Student: What surface does this minibinder cover on its target, a MoaF-like domain-containing protein?

Target: MAAANGTPTSLVGKTFDCAFGPFVPRLTVLSLTELRVQATIGATEVDEVVQSDLTGVRPGLFIMSWTEQSGNFIVQVQDHENKVVHNYARLADGQLFCAQGAIQSVPAA

Starting binder: SKKEEIIRLADEMKEAFRNRQNYTEAELRKIIREKLDRVLELAKDNPKVRADAEAALAFVKEPNYDSFVAYAYLLVYFIKRDAKAS

Predicted starting complex, target first:
């Protein structure tokens, strides 16, 4: 049953805000392999299109990963049913951090 | 010298985060807040460092401890980067 494994194509064309307290990056799934990442944190502004990997675990639960131009490697476990995202970031200095946040779809403009 | 002191404060905060098991949550938040306040005093003419420090102070107030640690640590890294670039 193909639909039971989750459907990565269901995310294509959609935009999500991932809220980790006052830091709220915005993700737009451009295709199965391209992701636009928009964020502002401190003096740093990010707006880039990255190559992403997207895996469906089950309906509404996805794993998404990408590397940003800074060299930071990001893995997110996105639970769209419960609106929770787990974010793992390996920074360029080798440190690994995790945070839990809220994920919400953003209506199309 | 202000630049050097900001870099030293950033390194001290990084070390505090790396040894966070030695502090209660309240103790770590206080340590980081005090050092960030000092960074702001030193960086009044450095808008990038100020923006990084103010954002880090917002995370000092973040109720979720893991989010506080993760994003304040990231911003401390940016404070050092931006201080060195100035």
């Amino acid at each position: 049953m193909a639909a039971a494994n989750g459907t990565p194509t269901s995310l294509v064309g959609k935009t999500f805000d991932c809220a980790f307290g006052p830091f709220v990056p915005r993700l737009t799934v451009l295709s199965l392999t391209e992701l636009r990442v928009q964020a502002t944190i401190g003096a740093t502004e990010v707006d880039e299109v990255v190559q992403s990997d997207l895996t469906g675990v089950r309906p509404g639960l996805f794993i998404m990963s990408w590397t940003e131009q800074s060299g930071n490697f990001i893995v997110q476990v996105q639970d769209h049913e419960n609106k929770v995202v787990h974010n793992y970031a390996r920074l360029a200095d080798g440190q690994l951090f995790c945070a839990q946040g809220a994920i919400q779809s953003v209506p199309a403009a | 010298s202000k630049k050097e002191e900001i870099i030293r404060l950033a390194d001290e905060m990084k070390e505090a985060f790396r040894n966070r098991q030695n502090y209660t949550e309240a103790e770590l938040r206080k340590i980081i807040r005090e050092k960030l306040d000092r960074v702001l005093e030193l960086a009044k003419d450095n808008p990038k460092v100020r923006a990084d420090a103010e954002a880090a102070l917002a995370f000092v107030k973040e109720p979720n401890y893991d989010s506080f640690v993760a994003y304040a640590y990231l911003l401390v890294y940016f404070i050092k980067r931006d201080a060195k670039a100035s």

Tutor: It covers strands bearing the target's Ile41, Thr44, Leu91, Gln95 and Phe97, and loops bearing Phe20, Pro22, Phe23 and Ala43. The binder meets this largely hydrophobic surface with its third and fourth helices. Every structure and outcome here is computed by a prediction model, not measured in an assay.

Student: The first round puts tyrosine in place of the binder's Phe59 and serine in place of Glu62. What happens?

Tutor: Phe59, on helix 3, rests against the target's Pro22 and Phe23, while Glu62, in a loop, grazes Gly21 and Pro22. The pair scores below the start, which remains the working design. The variant cannot be placed reliably on the target, so contacts offer no explanation.

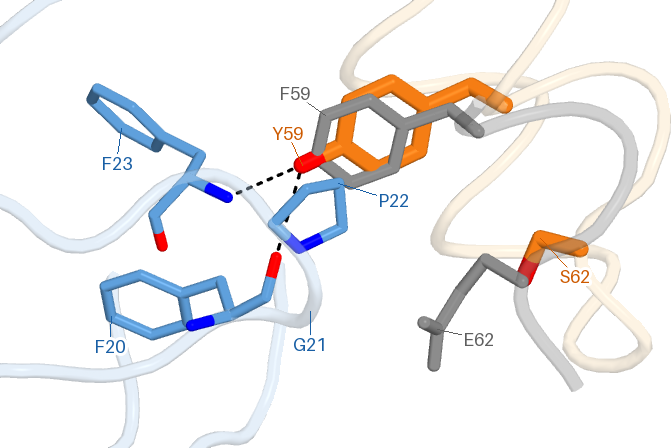
Tyrosine in place of Phe59 and serine in place of Glu62, old side chains gray and new ones orange, with the target's Gly21, Pro22 and Phe23 in blue. These views use one predicted model apiece and draw its polar contacts as dashes; the text goes by what most predictions agree on, which may be fewer bonds.

Student: What about aspartate in place of Tyr71 and proline in place of Asp82?

Tutor: Both sit on helix 4, where Tyr71 lies against the target's Phe20, Phe23 and Ile41, and Asp82 hardly reaches its Ala43. The change is computed to be unfavorable, with no dependable binding arrangement. A charge among hydrophobic groups could be responsible, as could a helix-disrupting proline.

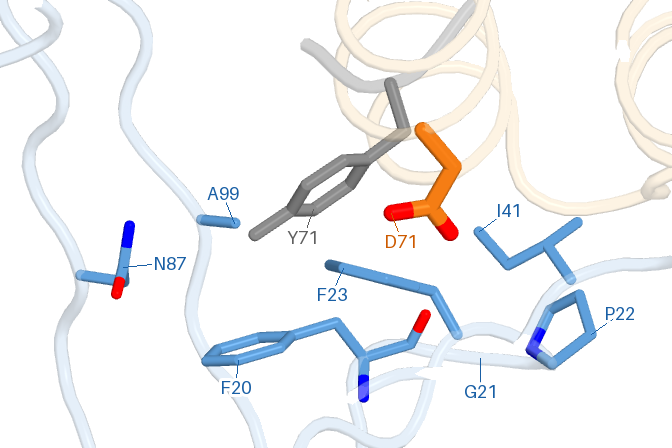
Aspartate in place of Tyr71, with the target's Phe20, Phe23 and Ile41.

Student: And phenylalanine in place of Asp82, alone?

Tutor: Replacing that aspartate, with its faint touch on the target's Ala43, scores above the start and gives a new working design. Phe82 only brushes the target's Ala43 and Thr44. Elsewhere, the binder's Arg18 and Tyr77 gain contact with the target's Gln95 and Asp93 respectively, while its Arg81 loses a hydrogen bond to the target's Thr44. The benefit may therefore be indirect.

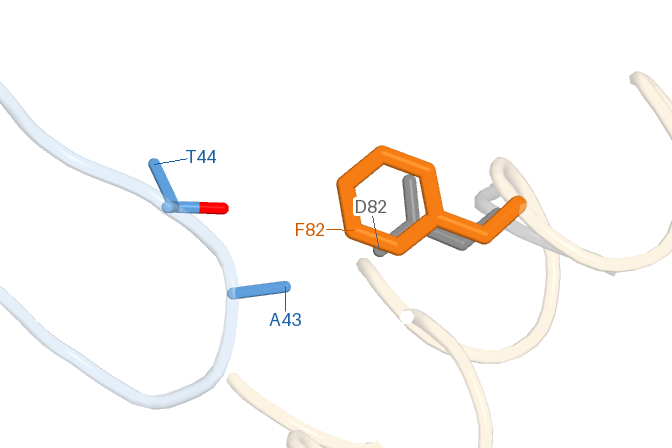
Phenylalanine in place of Asp82, with the target's Ala43 and Thr44.

Student: How do methionine in place of Ala51 and glutamate in place of Asp52 fare?

Tutor: On helix 3, Ala51 sits against the target's Ala43, and Asp52 hydrogen-bonds to that residue's backbone. The variant is predicted to bind far worse and has no reliable placement. Longer side chains may spoil a close fit, though neither mutation can be blamed separately.

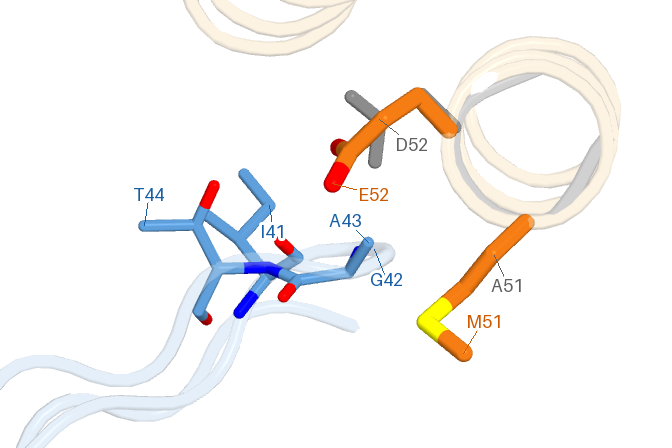
Methionine in place of Ala51 and glutamate in place of Asp52, laid onto the earlier design's pose beside the target's Gly42 and Ala43.

Student: What does arginine in place of Tyr77 do?

Tutor: Tyr77, on helix 4, leans on the target's Asp93. Arginine scores far above it and joins Phe82 in the working design. It keeps the contact and adds a salt bridge, so pairing opposite charges is the likely source of the gain.

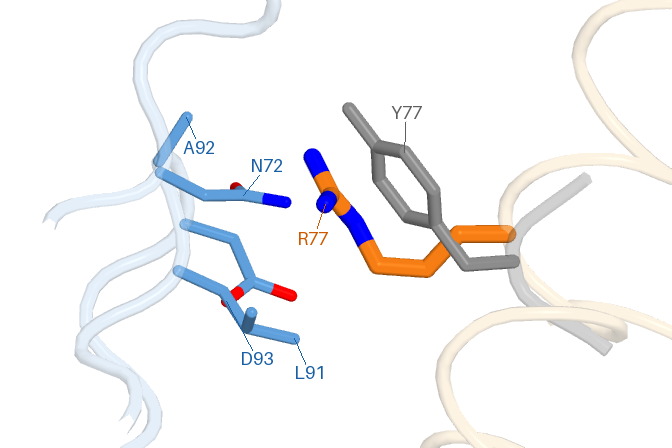
Arginine in place of Tyr77, with the target's Leu91 and Asp93.

Student: And tryptophan in place of Tyr73?

Tutor: In the working design, this helix 4 tyrosine lies against the target's Leu91, Gln95 and Phe97 and hydrogen-bonds to Asp93. The mutation is computed to be unfavorable. Tryptophan merely skims Gln95. The binder's Val69, Arg77 and Phe78 lose packing too, although its Tyr71 gains the target's Phe97 and Ala99. The larger ring probably cannot reproduce tyrosine's fit and hydrogen bond.

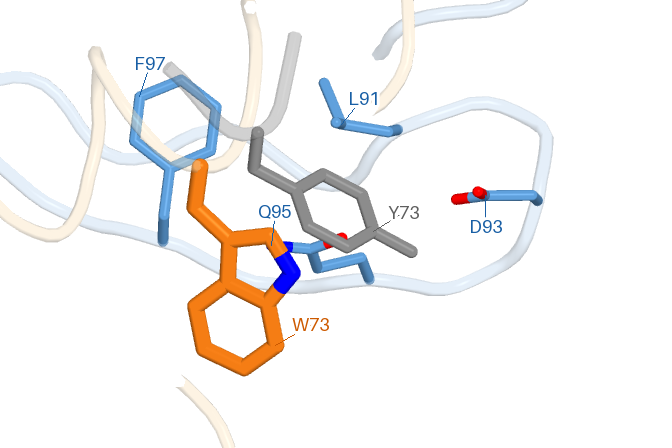
Tryptophan in place of Tyr73, with the target's Leu91, Asp93, Gln95 and Phe97.

Student: What about lysine in place of Arg18?

Tutor: Arg18, on helix 1, now has only glancing contact with the target's Asp93 and Gln95. Lysine scores about level with it and is not carried forward. It settles against Gln95 and keeps the positive charge, which suggests that either side chain serves here.

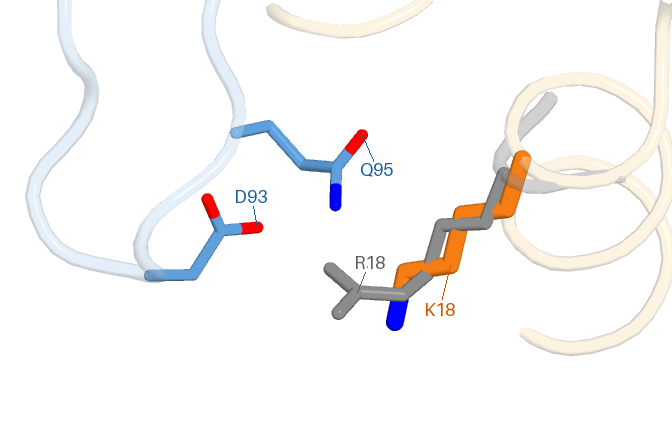
Lysine in place of Arg18, with the target's Asp93 and Gln95.

Student: How does lysine in place of Ala55 compare?

Tutor: Ala55, on helix 3, just reaches the target's Gly42. The variant scores below the working design. Yet lysine contacts the target's Pro22 and Gly42 and hydrogen-bonds to the Pro22 backbone, so the contacts do not explain the result. Perhaps drawing a charge partly out of water costs more than they return.

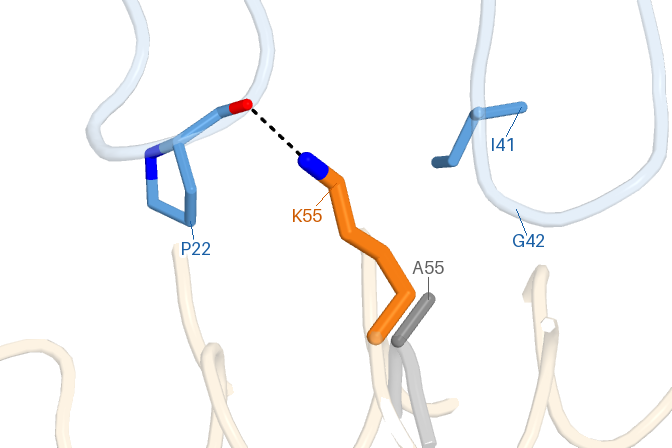
Lysine in place of Ala55, with the target's Pro22, Ile41 and Gly42.

Student: What follows from arginine in place of Tyr73?

Tutor: This is the tyrosine spanning the target's Leu91, Asp93, Gln95 and Phe97. The variant is predicted to bind worse. Arginine keeps only a light touch on Gln95, and the binder's Val69 comes away from Phe97. No salt bridge to Asp93 appears, so a nearby positive charge apparently needs suitable geometry as well.

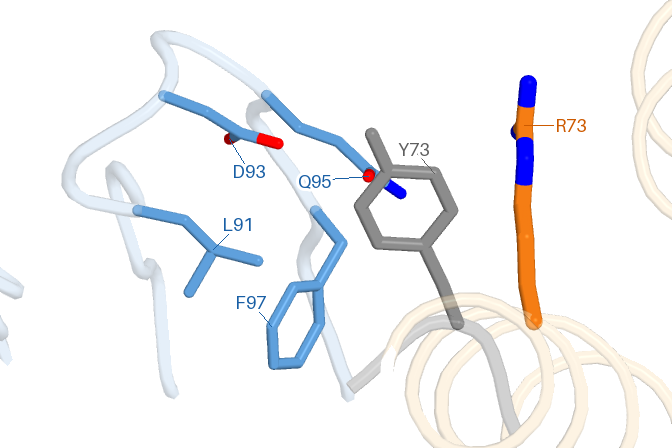
Arginine in place of Tyr73, with the target's Leu91, Asp93, Gln95 and Phe97.

Student: And methionine in place of Tyr71?

Tutor: Tyr71 nestles among the target's Phe20, Phe23 and Ile41. Methionine scores far below it and retains only Phe23. Being hydrophobic seems insufficient here, since a slender, flexible chain covers less of the patch than tyrosine's broad ring.

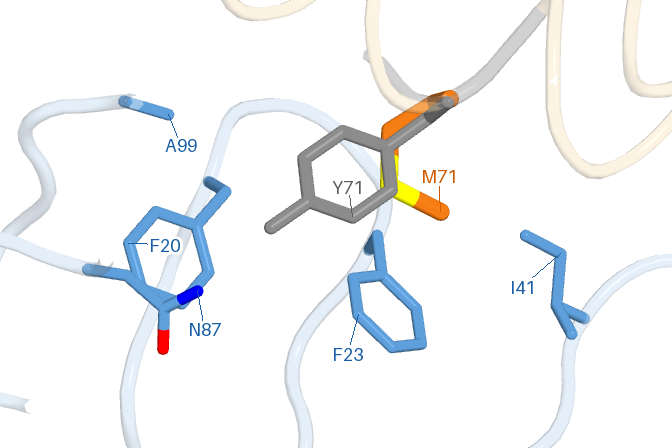
Methionine in place of Tyr71, with the target's Phe20, Phe23 and Ile41.

Student: What about phenylalanine in place of both Tyr71 and Tyr73?

Tutor: The first tyrosine meets the target's Phe20, Phe23 and Ile41, and the second its Leu91, Asp93, Gln95 and Phe97. Removing both hydroxyls is computed to be strongly unfavorable. Phe71 trades Ile41 for the target's Phe97 and Ala99, while Phe73 only grazes Gln95. The binder's Val69, Arg77 and Phe78 lose packing, though Arg77 gains a hydrogen bond to Gln95. This resembles the shift with tryptophan at 73, hinting that the hydrogen bond to Asp93 helps seat the helix, but the round cannot separate the two mutations.

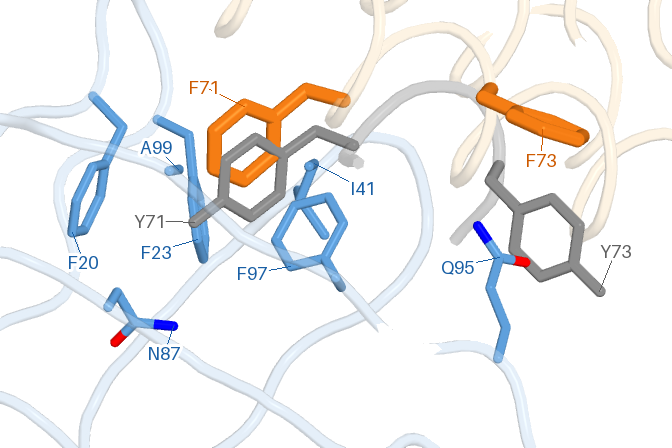
Phenylalanine in place of Tyr71 and Tyr73, with the target's Phe20, Phe23, Ile41, Gln95 and Phe97.

Student: How about threonine in place of Ser67 and tyrosine in place of Phe78?

Tutor: On helix 4, Ser67 lightly touches the target's Phe20 and Ala99, and Phe78 rests on its Thr44. The variant is predicted to bind better, and both mutations enter the working design. Thr67 packs against Phe20, and Tyr78 keeps the Thr44 contact. Threonine's extra methyl group may help, but either mutation could supply the gain.

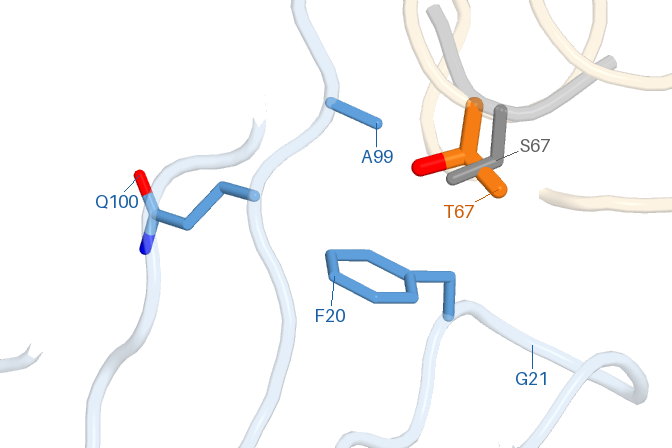
Threonine in place of Ser67, with the target's Phe20 and Ala99.

Student: And arginine in place of Tyr71 with glutamine in place of Arg77?

Tutor: Tyr71 covers the target's Phe20, Phe23 and Ile41, while Arg77 forms the salt bridge to its Asp93. The pair scores far below the working design. Arg71 loses Phe20, and Gln77 makes just a hydrogen bond to Asp93. Putting charge into a hydrophobic patch and removing the salt bridge may both contribute.

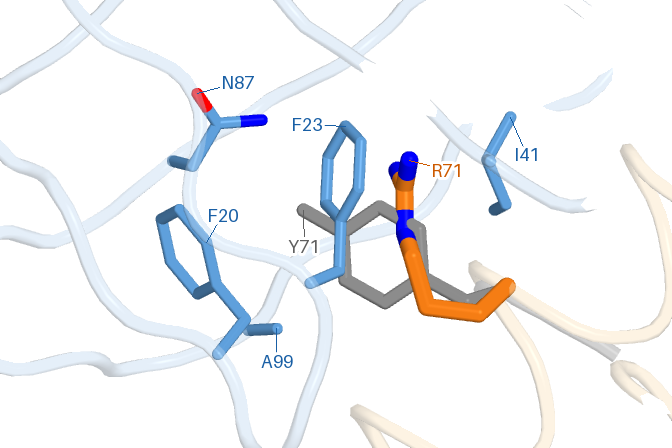
Arginine in place of Tyr71, with the target's Phe20, Phe23 and Ile41.

Student: What do isoleucine in place of Ala51 and methionine in place of Ala55 do?

Tutor: Ala51 contacts the target's Ala43, and Ala55 brushes its Gly42. The change is computed to be roughly neutral, so the alanines stay. Ile51 meets both of those residues, and Met55 spreads over the target's Pro22, Phe23, Ile41 and Gly42. However, the binder's Tyr71 loses Ile41, which may cancel the added packing.

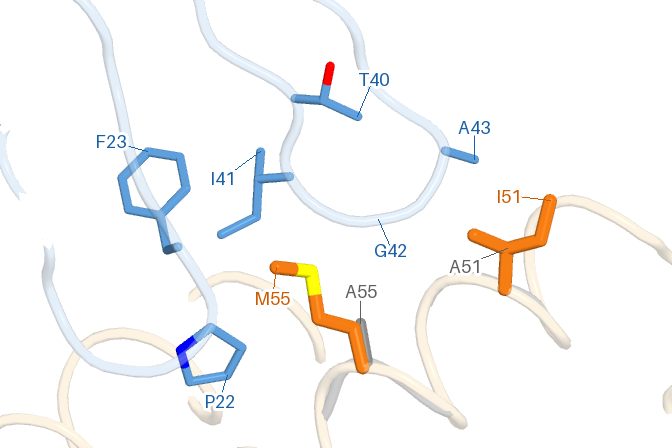
Isoleucine in place of Ala51 and methionine in place of Ala55, with the target's Pro22, Phe23, Ile41, Gly42 and Ala43.

Student: What happens with asparagine in place of Arg77?

Tutor: Arg77 lies against the target's Asp93 and pairs with its charge. The variant is predicted to bind about equally well, and arginine stays. Asparagine scarcely reaches the target's Leu91 and Asp93, but the binder's Lys14 now forms a salt bridge with Asp93. That replacement partner plausibly compensates.

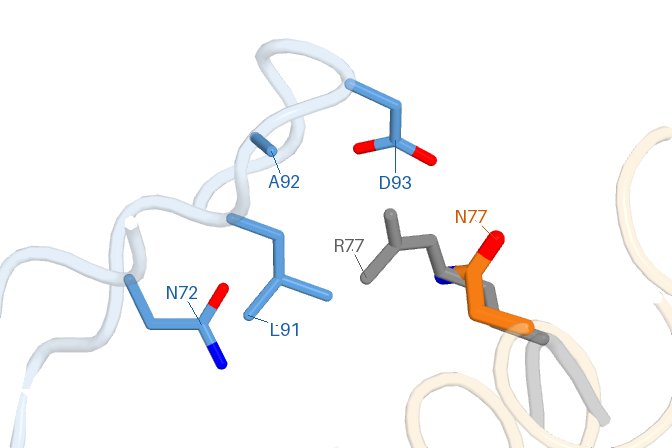
Asparagine in place of Arg77, with the target's Leu91 and Asp93.

Student: And leucine in place of Arg20?

Tutor: Arg20, on helix 1, makes marginal contact with the target's Phe97. The variant scores below the working design. Leucine finds no consistent target contact, and so small a difference at the interface leaves the result unexplained.

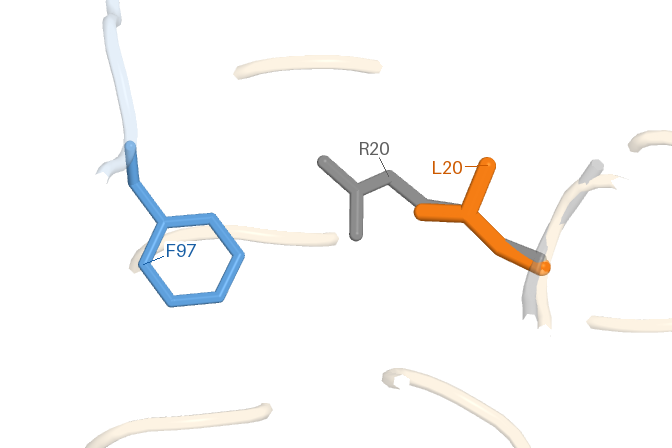
Leucine in place of Arg20, with the target's Phe97.

Student: Which design comes out best overall?

Tutor: The one with threonine in place of Ser67, arginine in place of Tyr77, tyrosine in place of Phe78 and phenylalanine in place of Asp82, all on helix 4. It scores far above the start, and its interface is predicted with confidence.

Final binder: SKKEEIIRLADEMKEAFRNRQNYTEAELRKIIREKLDRVLELAKDNPKVRADAEAALAFVKEPNYDTFVAYAYLLVRYIKRFAKAS

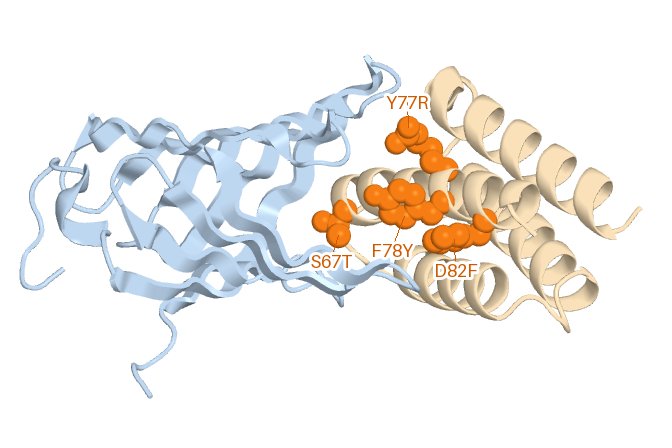
The whole final complex, target pale blue and binder pale orange, with side chains that differ from the start as orange spheres.

Student: So what does this target want from a binder?

Tutor: The predictions favor two tyrosines on helix 4: Tyr71 against the target's Phe20, Phe23 and Ile41, and Tyr73 against its Leu91, Gln95 and Phe97, with a hydrogen bond to Asp93. They also favor a positive partner for Asp93, supplied by the binder's Arg77, though Lys14 seems able to stand in.

Around these, the binder's nonpolar Val69 and Ala70 cover the target's Phe97, Leu75 covers its Ile41, and Phe59 its Pro22 and Phe23. The binder's Lys48, Ala51 and Asp52 hold the target's loop at Ala43. Thr67 and Tyr78 are favored as a pair in the binder, and Phe82 is favored despite little direct contact.

The predictions argue against replacing either central tyrosine, even with other aromatics, against lysine at 55, and against methionine at 51 combined with glutamate at 52. They favor preserving the tyrosines' fit over simply adding contacts.